A leucine on a loop of the target, a cytidyltransferase-like domain-containing protein, offers a greasy patch in an otherwise highly charged site. The starting nanobody reaches it with both CDR2 and CDR3.

Target sequence: MADAKKSRKRKRVGITAGAFDLCHAGHFLMFDEARRACDYLIVCLQEDPSRDRPEKNKPVMTLAERMIILRGIKYIDEIVPYKTERDLYNILRTRKPDIRIIGADWRGKLFTGHDLPIKMHYNSRSHNYSSSALRERVWKEENAKRTKSKKSRRSK

Starting nanobody: QVQLVESGGGSVQAGGSLRLSCVASGDTFSIKVMGWFRQAPGKEREGVAALLTESGSPYYADSVKGRFTVSLDNAKNTVYLQMNSLKPEDTALYYCAAGKNSDGVTLSAKEWDYWGQGTQVTVSA

This is the structural model for those sequences.
């Protein structure tokens, strides 16, 4: 009963959005920072960022695969999939989070929901993990294996 | 190729109102942001207001917030700037601009792809 009184304080709801493809260490660092800025973290999961931003990669992992992975992450309280920037805008308007978490590289840029009365938290960029870097590392290791296989065939 | 055609400029006394229109034509399917810049004599071109076309999110320079309203009619590819409570310092050549960047853009003129010829707004004391 005493614990119920302590929990009467309203939970601060945080929201962050992204594709979260090839979930890596950088994503976990970002979720940890986001969860420190709020008491309940909603992750808006973008189905395909290349739909609205053609230069962006289409996700390697399916939406279903990314949903399964994100559900296993202790920092995340709710996952809301979305398709378009308009969908994201509507989620922000209806959910009315107390804080929006976005990458520091978006500071000073025009982005969906910038006009909404939502406090901003710009995540730090203290690491070099990225989906692009991970893709490159995988490609290099696979290429090296193919080169070794070719040399082995020639010697035989 | 995108063409932008502004209209609605003119002269008005301080405290008055004007509404600017900008019609986009051509390859408009790629336009991701539309907005307004202005340039006063002897000054740099500055961003005034903008809209993300997909989400409808508006942006305003601090100097015009609360006085100016940007809006978009997607069906007509037309962006509007409602200017209220005009001041002499709002006197400038107003440019419509559009961008096809799929990544975030700033209110820096360098980052915008298409420009109108401008429409003059003059606010007398």
């Amino acid at each position: 009963m005493a614990d119920a009184k302590k929990s009467r304080k309203r939970k601060r709801v945080g929201i962050t959005a992204g594709a979260f493809d090839l979930c890596h260490a950088g994503h976990f660092l970002m979720f940890d920072e986001a969860r420190r800025a709020c008491d309940y973290l909603i992750v808006c999961l973008q189905e395909d960022p290349s739909r609205d931003r053609p230069e962006k990669n289409k996700p390697v992992m399916t939406l279903a695969e990314r949903m399964i992975i994100l559900r296993g992450i202790k920092y995340i309280d709710e996952i809301v999939p979305y398709k378009t920037e308009r969908d994201l805008y509507n989620i922000l308007r209806t959910r009315k989070p107390d804080i929006r978490i976005i990458g520091a590289d978006w500071r000073g840029k025009l982005f969906t929901g910038h006009d909404l009365p939502i406090k901003m938290h710009y995540n730090s960029r203290s690491h070099n993990y990225s989906s692009s870097a991970l893709r490159e590392r995988v490609w290099k290791e696979e290429n090296a294996k193919r080169t070794k296989s070719k040399k082995s065939r020639r010697s035989k | 190729q995108v063409q932008l055609v502004e209209s609605g400029g003119g002269s008005v006394q301080a405290g008055g109102s004007l509404r600017l229109s900008c019609v986009a034509s051509g390859d408009t399917f790629s336009i991701k942001v539309m907005g307004w810049f202005r340039q006063a004599p002897g000054k740099e071109r500055e961003g005034v207001a903008a809209l993300l076309t997909e989400s409808g999110s508006p942006y305003y320079a601090d100097s015009v917030k609360g006085r100016f309203t940007v809006s978009l009619d997607n069906a007509k590819n037309t962006v509007y700037l409602q200017m209220n409570s005009l001041k002499p310092e709002d006197t400038a050549l107003y440019y419509c601009a559009a961008g096809k960047n799929s990544d975030g853009v700033t209110l820096s003129a360098k980052e915008w792809d298409y420009w109108g010829q401008g429409t003059q707004v003059t606010v007398s004391a």

Residues are numbered sequentially along each chain, not by an antibody scheme. Every structure and binding effect described here is predicted by computation, not measured. Each mutant is compared with the parent, the best design so far, and all mutations are in the binder.

## Mutant 1

In CDR1, Lys32 only grazes the target's Asp52. What does K32Y do?

Prediction: The modelled interface improves, and this mutant becomes the parent. Tyr32 packs against and hydrogen-bonds to the target's Arg53, probably helping by engaging a surface that lysine hardly used.

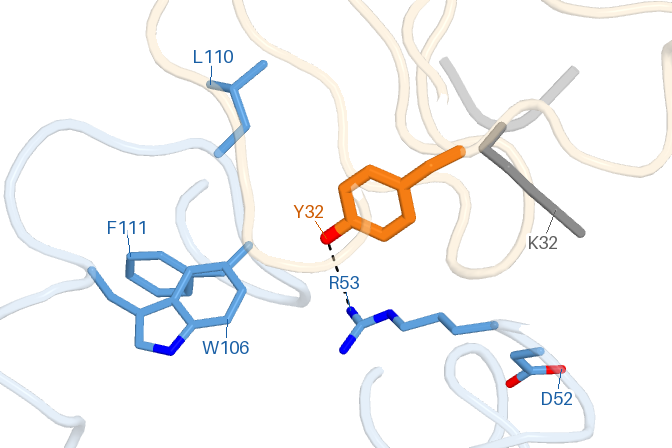
K32Y near the target's Asp52 and Arg53, with the old side chain gray, the new one orange and target residues blue. These views use one predicted model apiece and draw its polar contacts as dashes; some don't hold up in repeat predictions, and the text doesn't count them.

## Mutant 2

In CDR2, Leu52 rests on the target's Leu110 and Phe111, and Ser55 on its Glu85 and Thr112. How does L52V+S55Y fare?

Prediction: It is far inferior by the score, with no reliable binding pose. Valine may fall short of the hydrophobic pair, or tyrosine may crowd its neighbors.

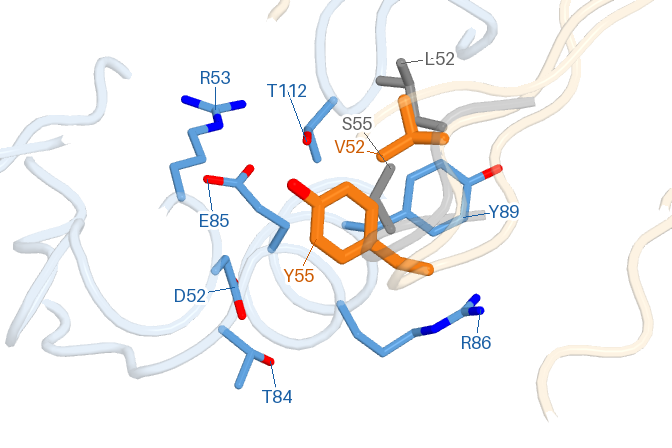
L52V+S55Y near the target's Glu85, Arg86 and Thr112.

## Mutant 3

Tyr32 hydrogen-bonds to the target's Arg53. In CDR3, Asp103 forms a salt bridge with the target's Lys56 and a backbone hydrogen bond with its Lys109. What follows from Y32F+D103E?

Prediction: Predicted affinity decreases. Phe32 still packs on the arginine and Glu103 keeps the backbone bond, but the tyrosine's hydrogen bond and the salt bridge are gone. Either loss could be responsible.

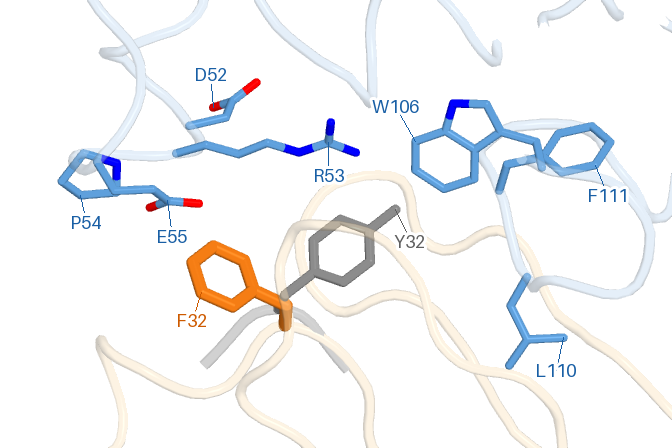
Y32F near the target's Asp52 and Arg53.

## Mutant 4

Gly56 in CDR2 brushes the target's Arg86, while Leu107 in CDR3 lies against the target's Leu110. What happens with G56T+L107N?

Prediction: The modelled interface deteriorates sharply, leaving no credible pose. Asparagine is a poor partner for leucine, and threonine may strain a backbone suited to glycine, but the effects cannot be separated.

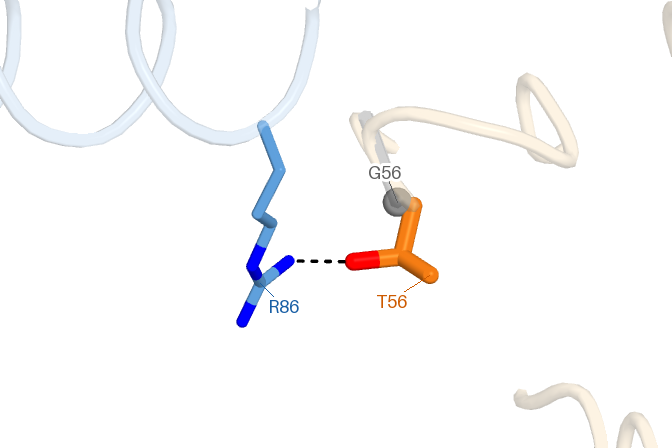
G56T beside the target's Arg86.

## Mutant 5

In CDR2, Pro58 packs against the target's Asp115, and Tyr59 against its Leu110 and His114. What is the effect of P58T+Y59M?

Prediction: Predicted affinity increases, and both mutations carry forward. Thr58 makes backbone hydrogen bonds with the target's His114 and Asp115, while Met59 keeps the tyrosine's partners and adds the target's Lys109. The binder's Ser57 also shifts its packing from the target's Tyr89 to Thr112. A closer fit along this loop is plausible, though neither mutation can take the credit yet.

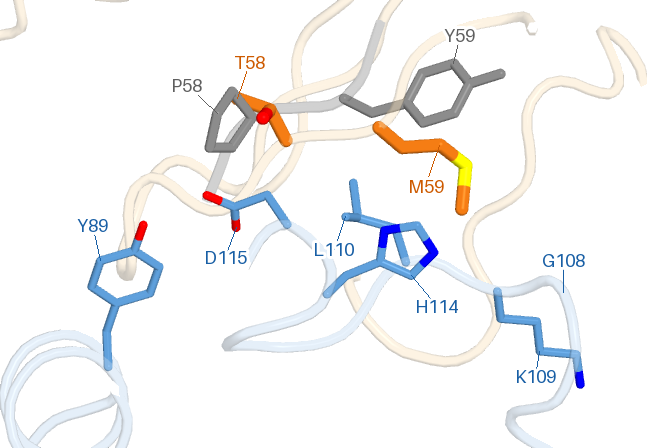
P58T+Y59M near the target's Lys109, Leu110, His114 and Asp115.

## Mutant 6

Ser55 packs on the target's Glu85 and Thr112, hydrogen-bonds to that threonine and makes a backbone bond with the target's Arg86. How does S55L compare?

Prediction: It is much inferior by the score, and its placement is uncertain. Leucine adds bulk and removes the hydroxyl, so this position probably needs a small polar residue.

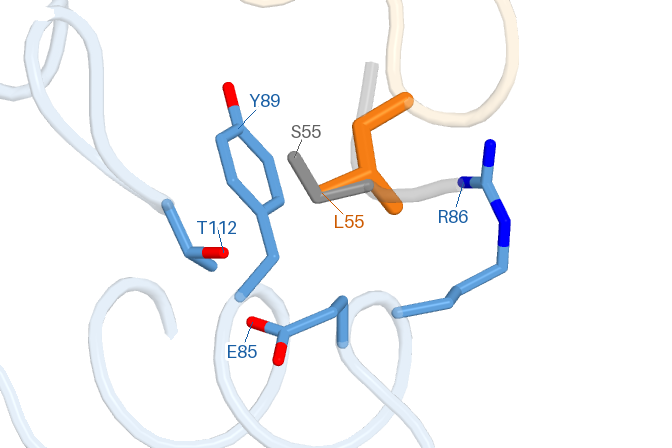
S55L among the target's Glu85, Arg86, Tyr89 and Thr112.

## Mutant 7

Ser55 hydrogen-bonds to the target's Thr112. Nearby in CDR2, Ser57 packs on that threonine and hydrogen-bonds to the backbone of the target's Gly113. What does S55I+S57Y bring?

Prediction: Predicted affinity decreases steeply, and no dependable pose emerges. Both replacements are bulky, and either may keep CDR2 from approaching the target loop.

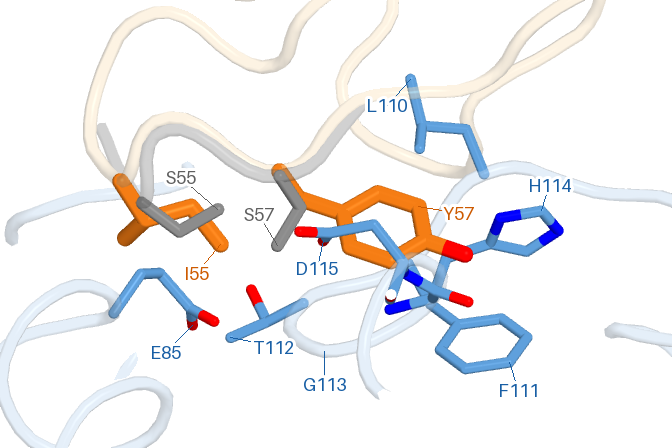
S55I+S57Y near the target's Glu85, Thr112 and Gly113.

## Mutant 8

Ser57 bonds to the target's Gly113, and Thr58 makes backbone bonds with its His114 and Asp115. What comes of S57Q+T58L?

Prediction: The modelled interface deteriorates greatly, with no trustworthy arrangement of the chains. Glutamine can hydrogen-bond but may be too long here, although the leucine could also be at fault.

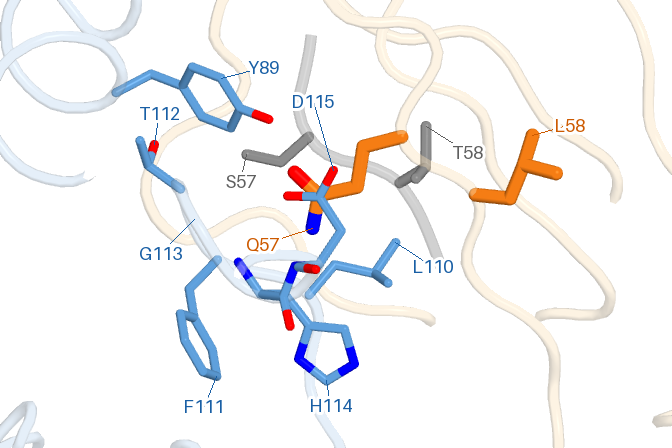
S57Q+T58L beside the target's Gly113, His114 and Asp115.

## Mutant 9

Glu54 in CDR2 packs on the target's Asp52 and Glu85, its charge close to the aspartate's. Thr58 has backbone bonds to the target's His114 and Asp115. Where does E54P+T58V lead?

Prediction: This mutant is superior by the score and becomes the parent. Pro54 touches both acids without a charge, while Val58 packs on the target's Asp115 without the backbone bonds. Relief of repulsion is a likely contributor, but neither mutation is tested alone.

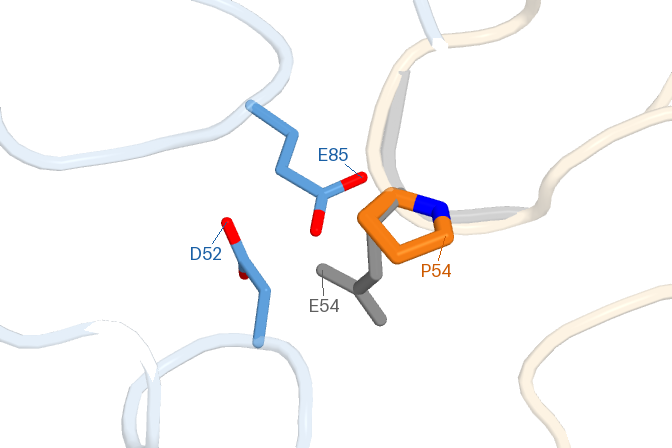
E54P beside the target's Asp52 and Glu85.

## Mutant 10

Ser57 still rests on the target's Thr112 and bonds to its Gly113 backbone. What does S57L do?

Prediction: Predicted affinity decreases markedly, and the pose is unresolved. This single mutation implicates position 57 directly: leucine cannot make the side-chain hydrogen bond and is probably too large.

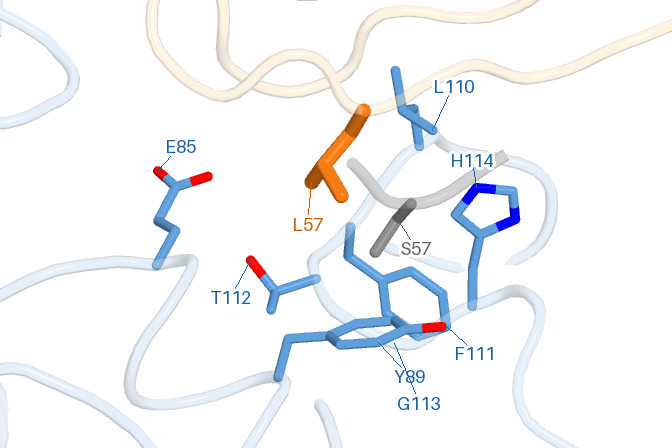
S57L near the target's Thr112 and Gly113.

## Mutant 11

Phe29 in CDR1 scarcely meets the target's Pro54. Tyr32 now packs on the target's Arg53 and Glu85 and hydrogen-bonds to the glutamate. How does F29M+Y32R fare?

Prediction: It is about level by the score, so the parent stays. Met29 makes no lasting contact, while Arg32 bonds to the backbone of the target's Asp52 and packs on its Pro54. These contacts may offset those lost, including the ones between the binder's Ser102 and the target's Arg53 and Glu55.

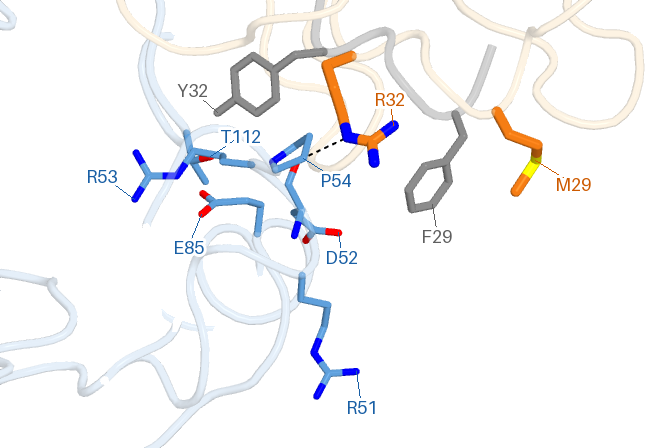
F29M+Y32R near the target's Asp52, Arg53, Pro54 and Glu85.

## Mutant 12

Ser57 bonds to the target's Gly113, close to its acidic Asp115. What is the result of S57R?

Prediction: The modelled interface deteriorates severely, and no convincing pose remains. Arginine offers hydrogen-bond donors and a complementary charge, so its size is the likelier obstacle.

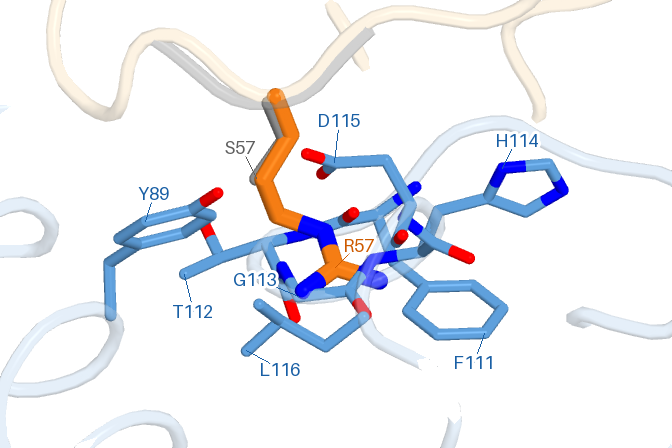
S57R near the target's Thr112, Gly113 and Asp115.

## Mutant 13

Met59 lies against the target's Lys109, Leu110 and His114. What happens when M59Y restores the starting residue?

Prediction: Predicted affinity decreases. Tyr59 keeps the leucine and histidine contacts but misses the lysine, and the binder's Ser57 stops packing on the target's Thr112. Flexible methionine seems to follow this loop better than a rigid ring.

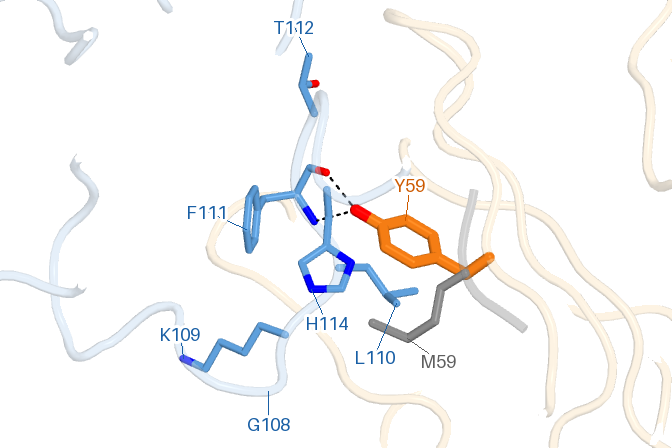
M59Y beside the target's Lys109, Leu110 and His114.

## Mutant 14

Tyr32 engages the target's Arg53 and Glu85, and Asp103 pairs with its Lys56. How does Y32V+D103Y compare?

Prediction: It is far inferior by the score and cannot be placed with confidence. Valine is short and nonpolar, and tyrosine cannot form the salt bridge, so either could explain the drop.

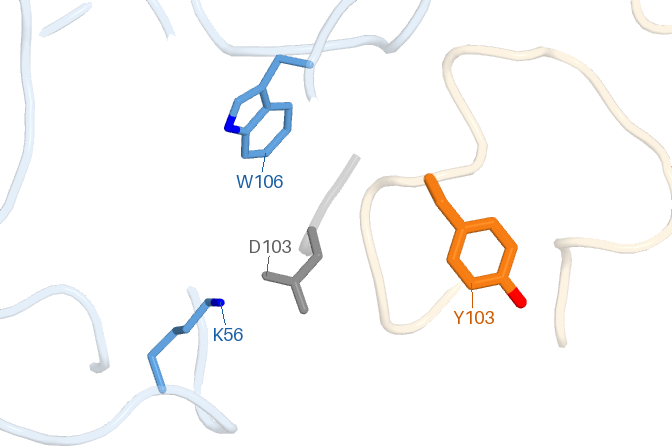
D103Y near the target's Lys56 and Trp106.

## Mutant 15

The binder's Pro54 sits against the target's Asp52 and Glu85, and Ser57 against its Thr112 and Gly113. What follows from P54Y+S57G?

Prediction: The modelled interface deteriorates substantially. Tyr54 keeps both acids and adds the target's Arg53, but Gly57 loses the hydrogen bond and only skims the target's Leu110 and Asp115. Smallness alone may be insufficient at 57, though the tyrosine could share the blame.

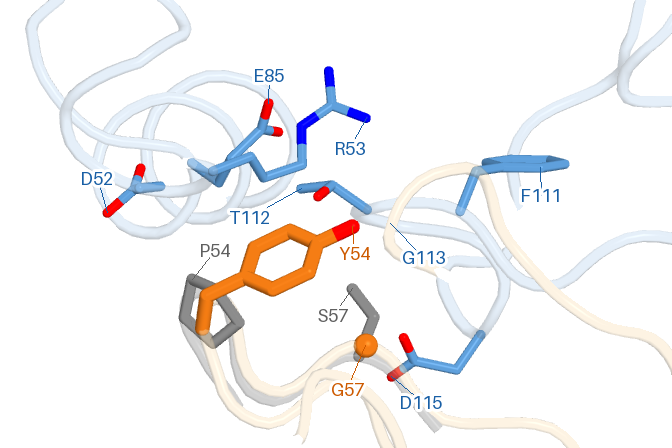
P54Y+S57G near the target's Asp52, Arg53, Glu85 and Thr112.

## Mutant 16

Tyr32 packs on the target's Arg53 and Glu85 and hydrogen-bonds to the latter. What does Y32L do?

Prediction: Predicted affinity decreases. Leu32 retains the arginine contact but loses the glutamate, which suggests that reach and a hydrogen-bonding tip matter here.

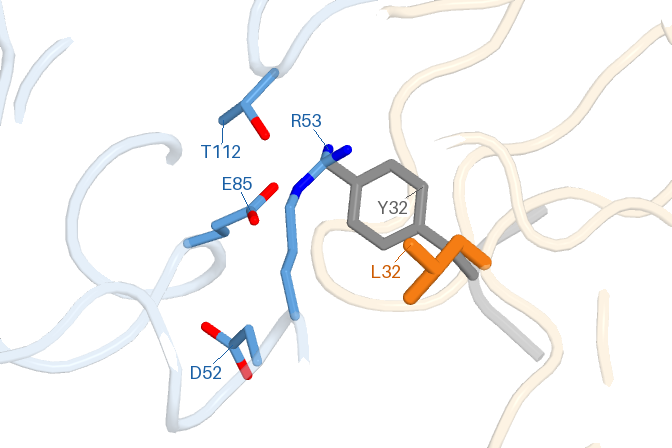
Y32L near the target's Arg53 and Glu85.

## Mutant 17

Val58 packs against the target's Asp115. What is the effect of returning to proline with V58P?

Prediction: The mutant is inferior by the score. Pro58 touches the same aspartate, so its own contacts do not explain the result. The binder's Met59 loses the target's Lys109, hinting that proline constrains its neighbor.

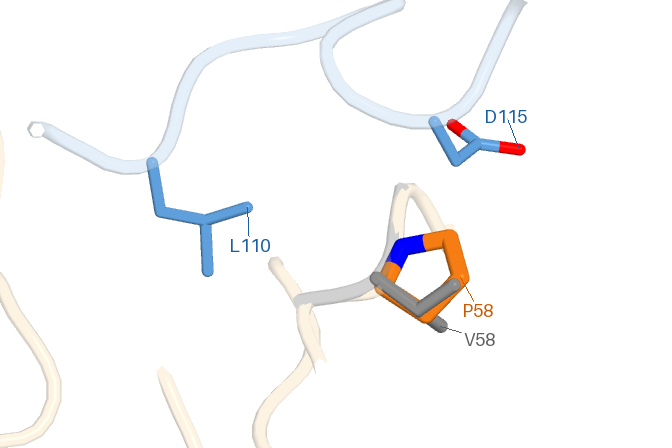
V58P near the target's Leu110 and Asp115.

## What this target wants

The best design is Mutant 9, carrying K32Y+E54P+P58V+Y59M relative to the start. It is far superior to the starting nanobody by the score, and its interface is modelled with confidence.

Final nanobody: QVQLVESGGGSVQAGGSLRLSCVASGDTFSIYVMGWFRQAPGKEREGVAALLTPSGSVMYADSVKGRFTVSLDNAKNTVYLQMNSLKPEDTALYYCAAGKNSDGVTLSAKEWDYWGQGTQVTVSA

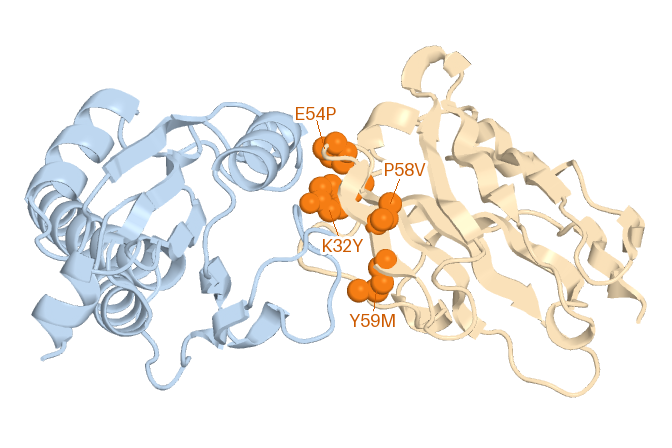
The final complex, with the target pale blue, the binder pale orange and side chains that differ from the start as orange spheres.

The predictions favor a CDR2 that fits closely along the target loop from Lys109 to Asp115. Binder positions 55 and 57 do best as serines, small enough to approach and able to hydrogen-bond to the target's Thr112 and Gly113. Around them, the binder's Leu52 covers the target's Leu110 and Phe111, flexible Met59 outperforms tyrosine, and Val58 outperforms proline. Uncharged Pro54 appears to suit the target's Asp52 and Glu85, though it was never introduced alone.

In CDR1, the predictions favor a long side chain at 32 that makes a hydrogen bond: tyrosine, or possibly arginine. In CDR3, the best design retains Asp103 opposite the target's Lys56, along with Ser102 against its Arg53 and Glu55, Val105 bonded to its Leu110 backbone and Thr106 on its Lys109.

Above all, the predictions argue against bulk at binder positions 55 and 57, and also against a purely hydrophobic residue at 32. More tentatively, since the evidence comes from paired mutations, they discourage an acid at 54 and replacement of Leu52, Gly56, Asp103 or Leu107.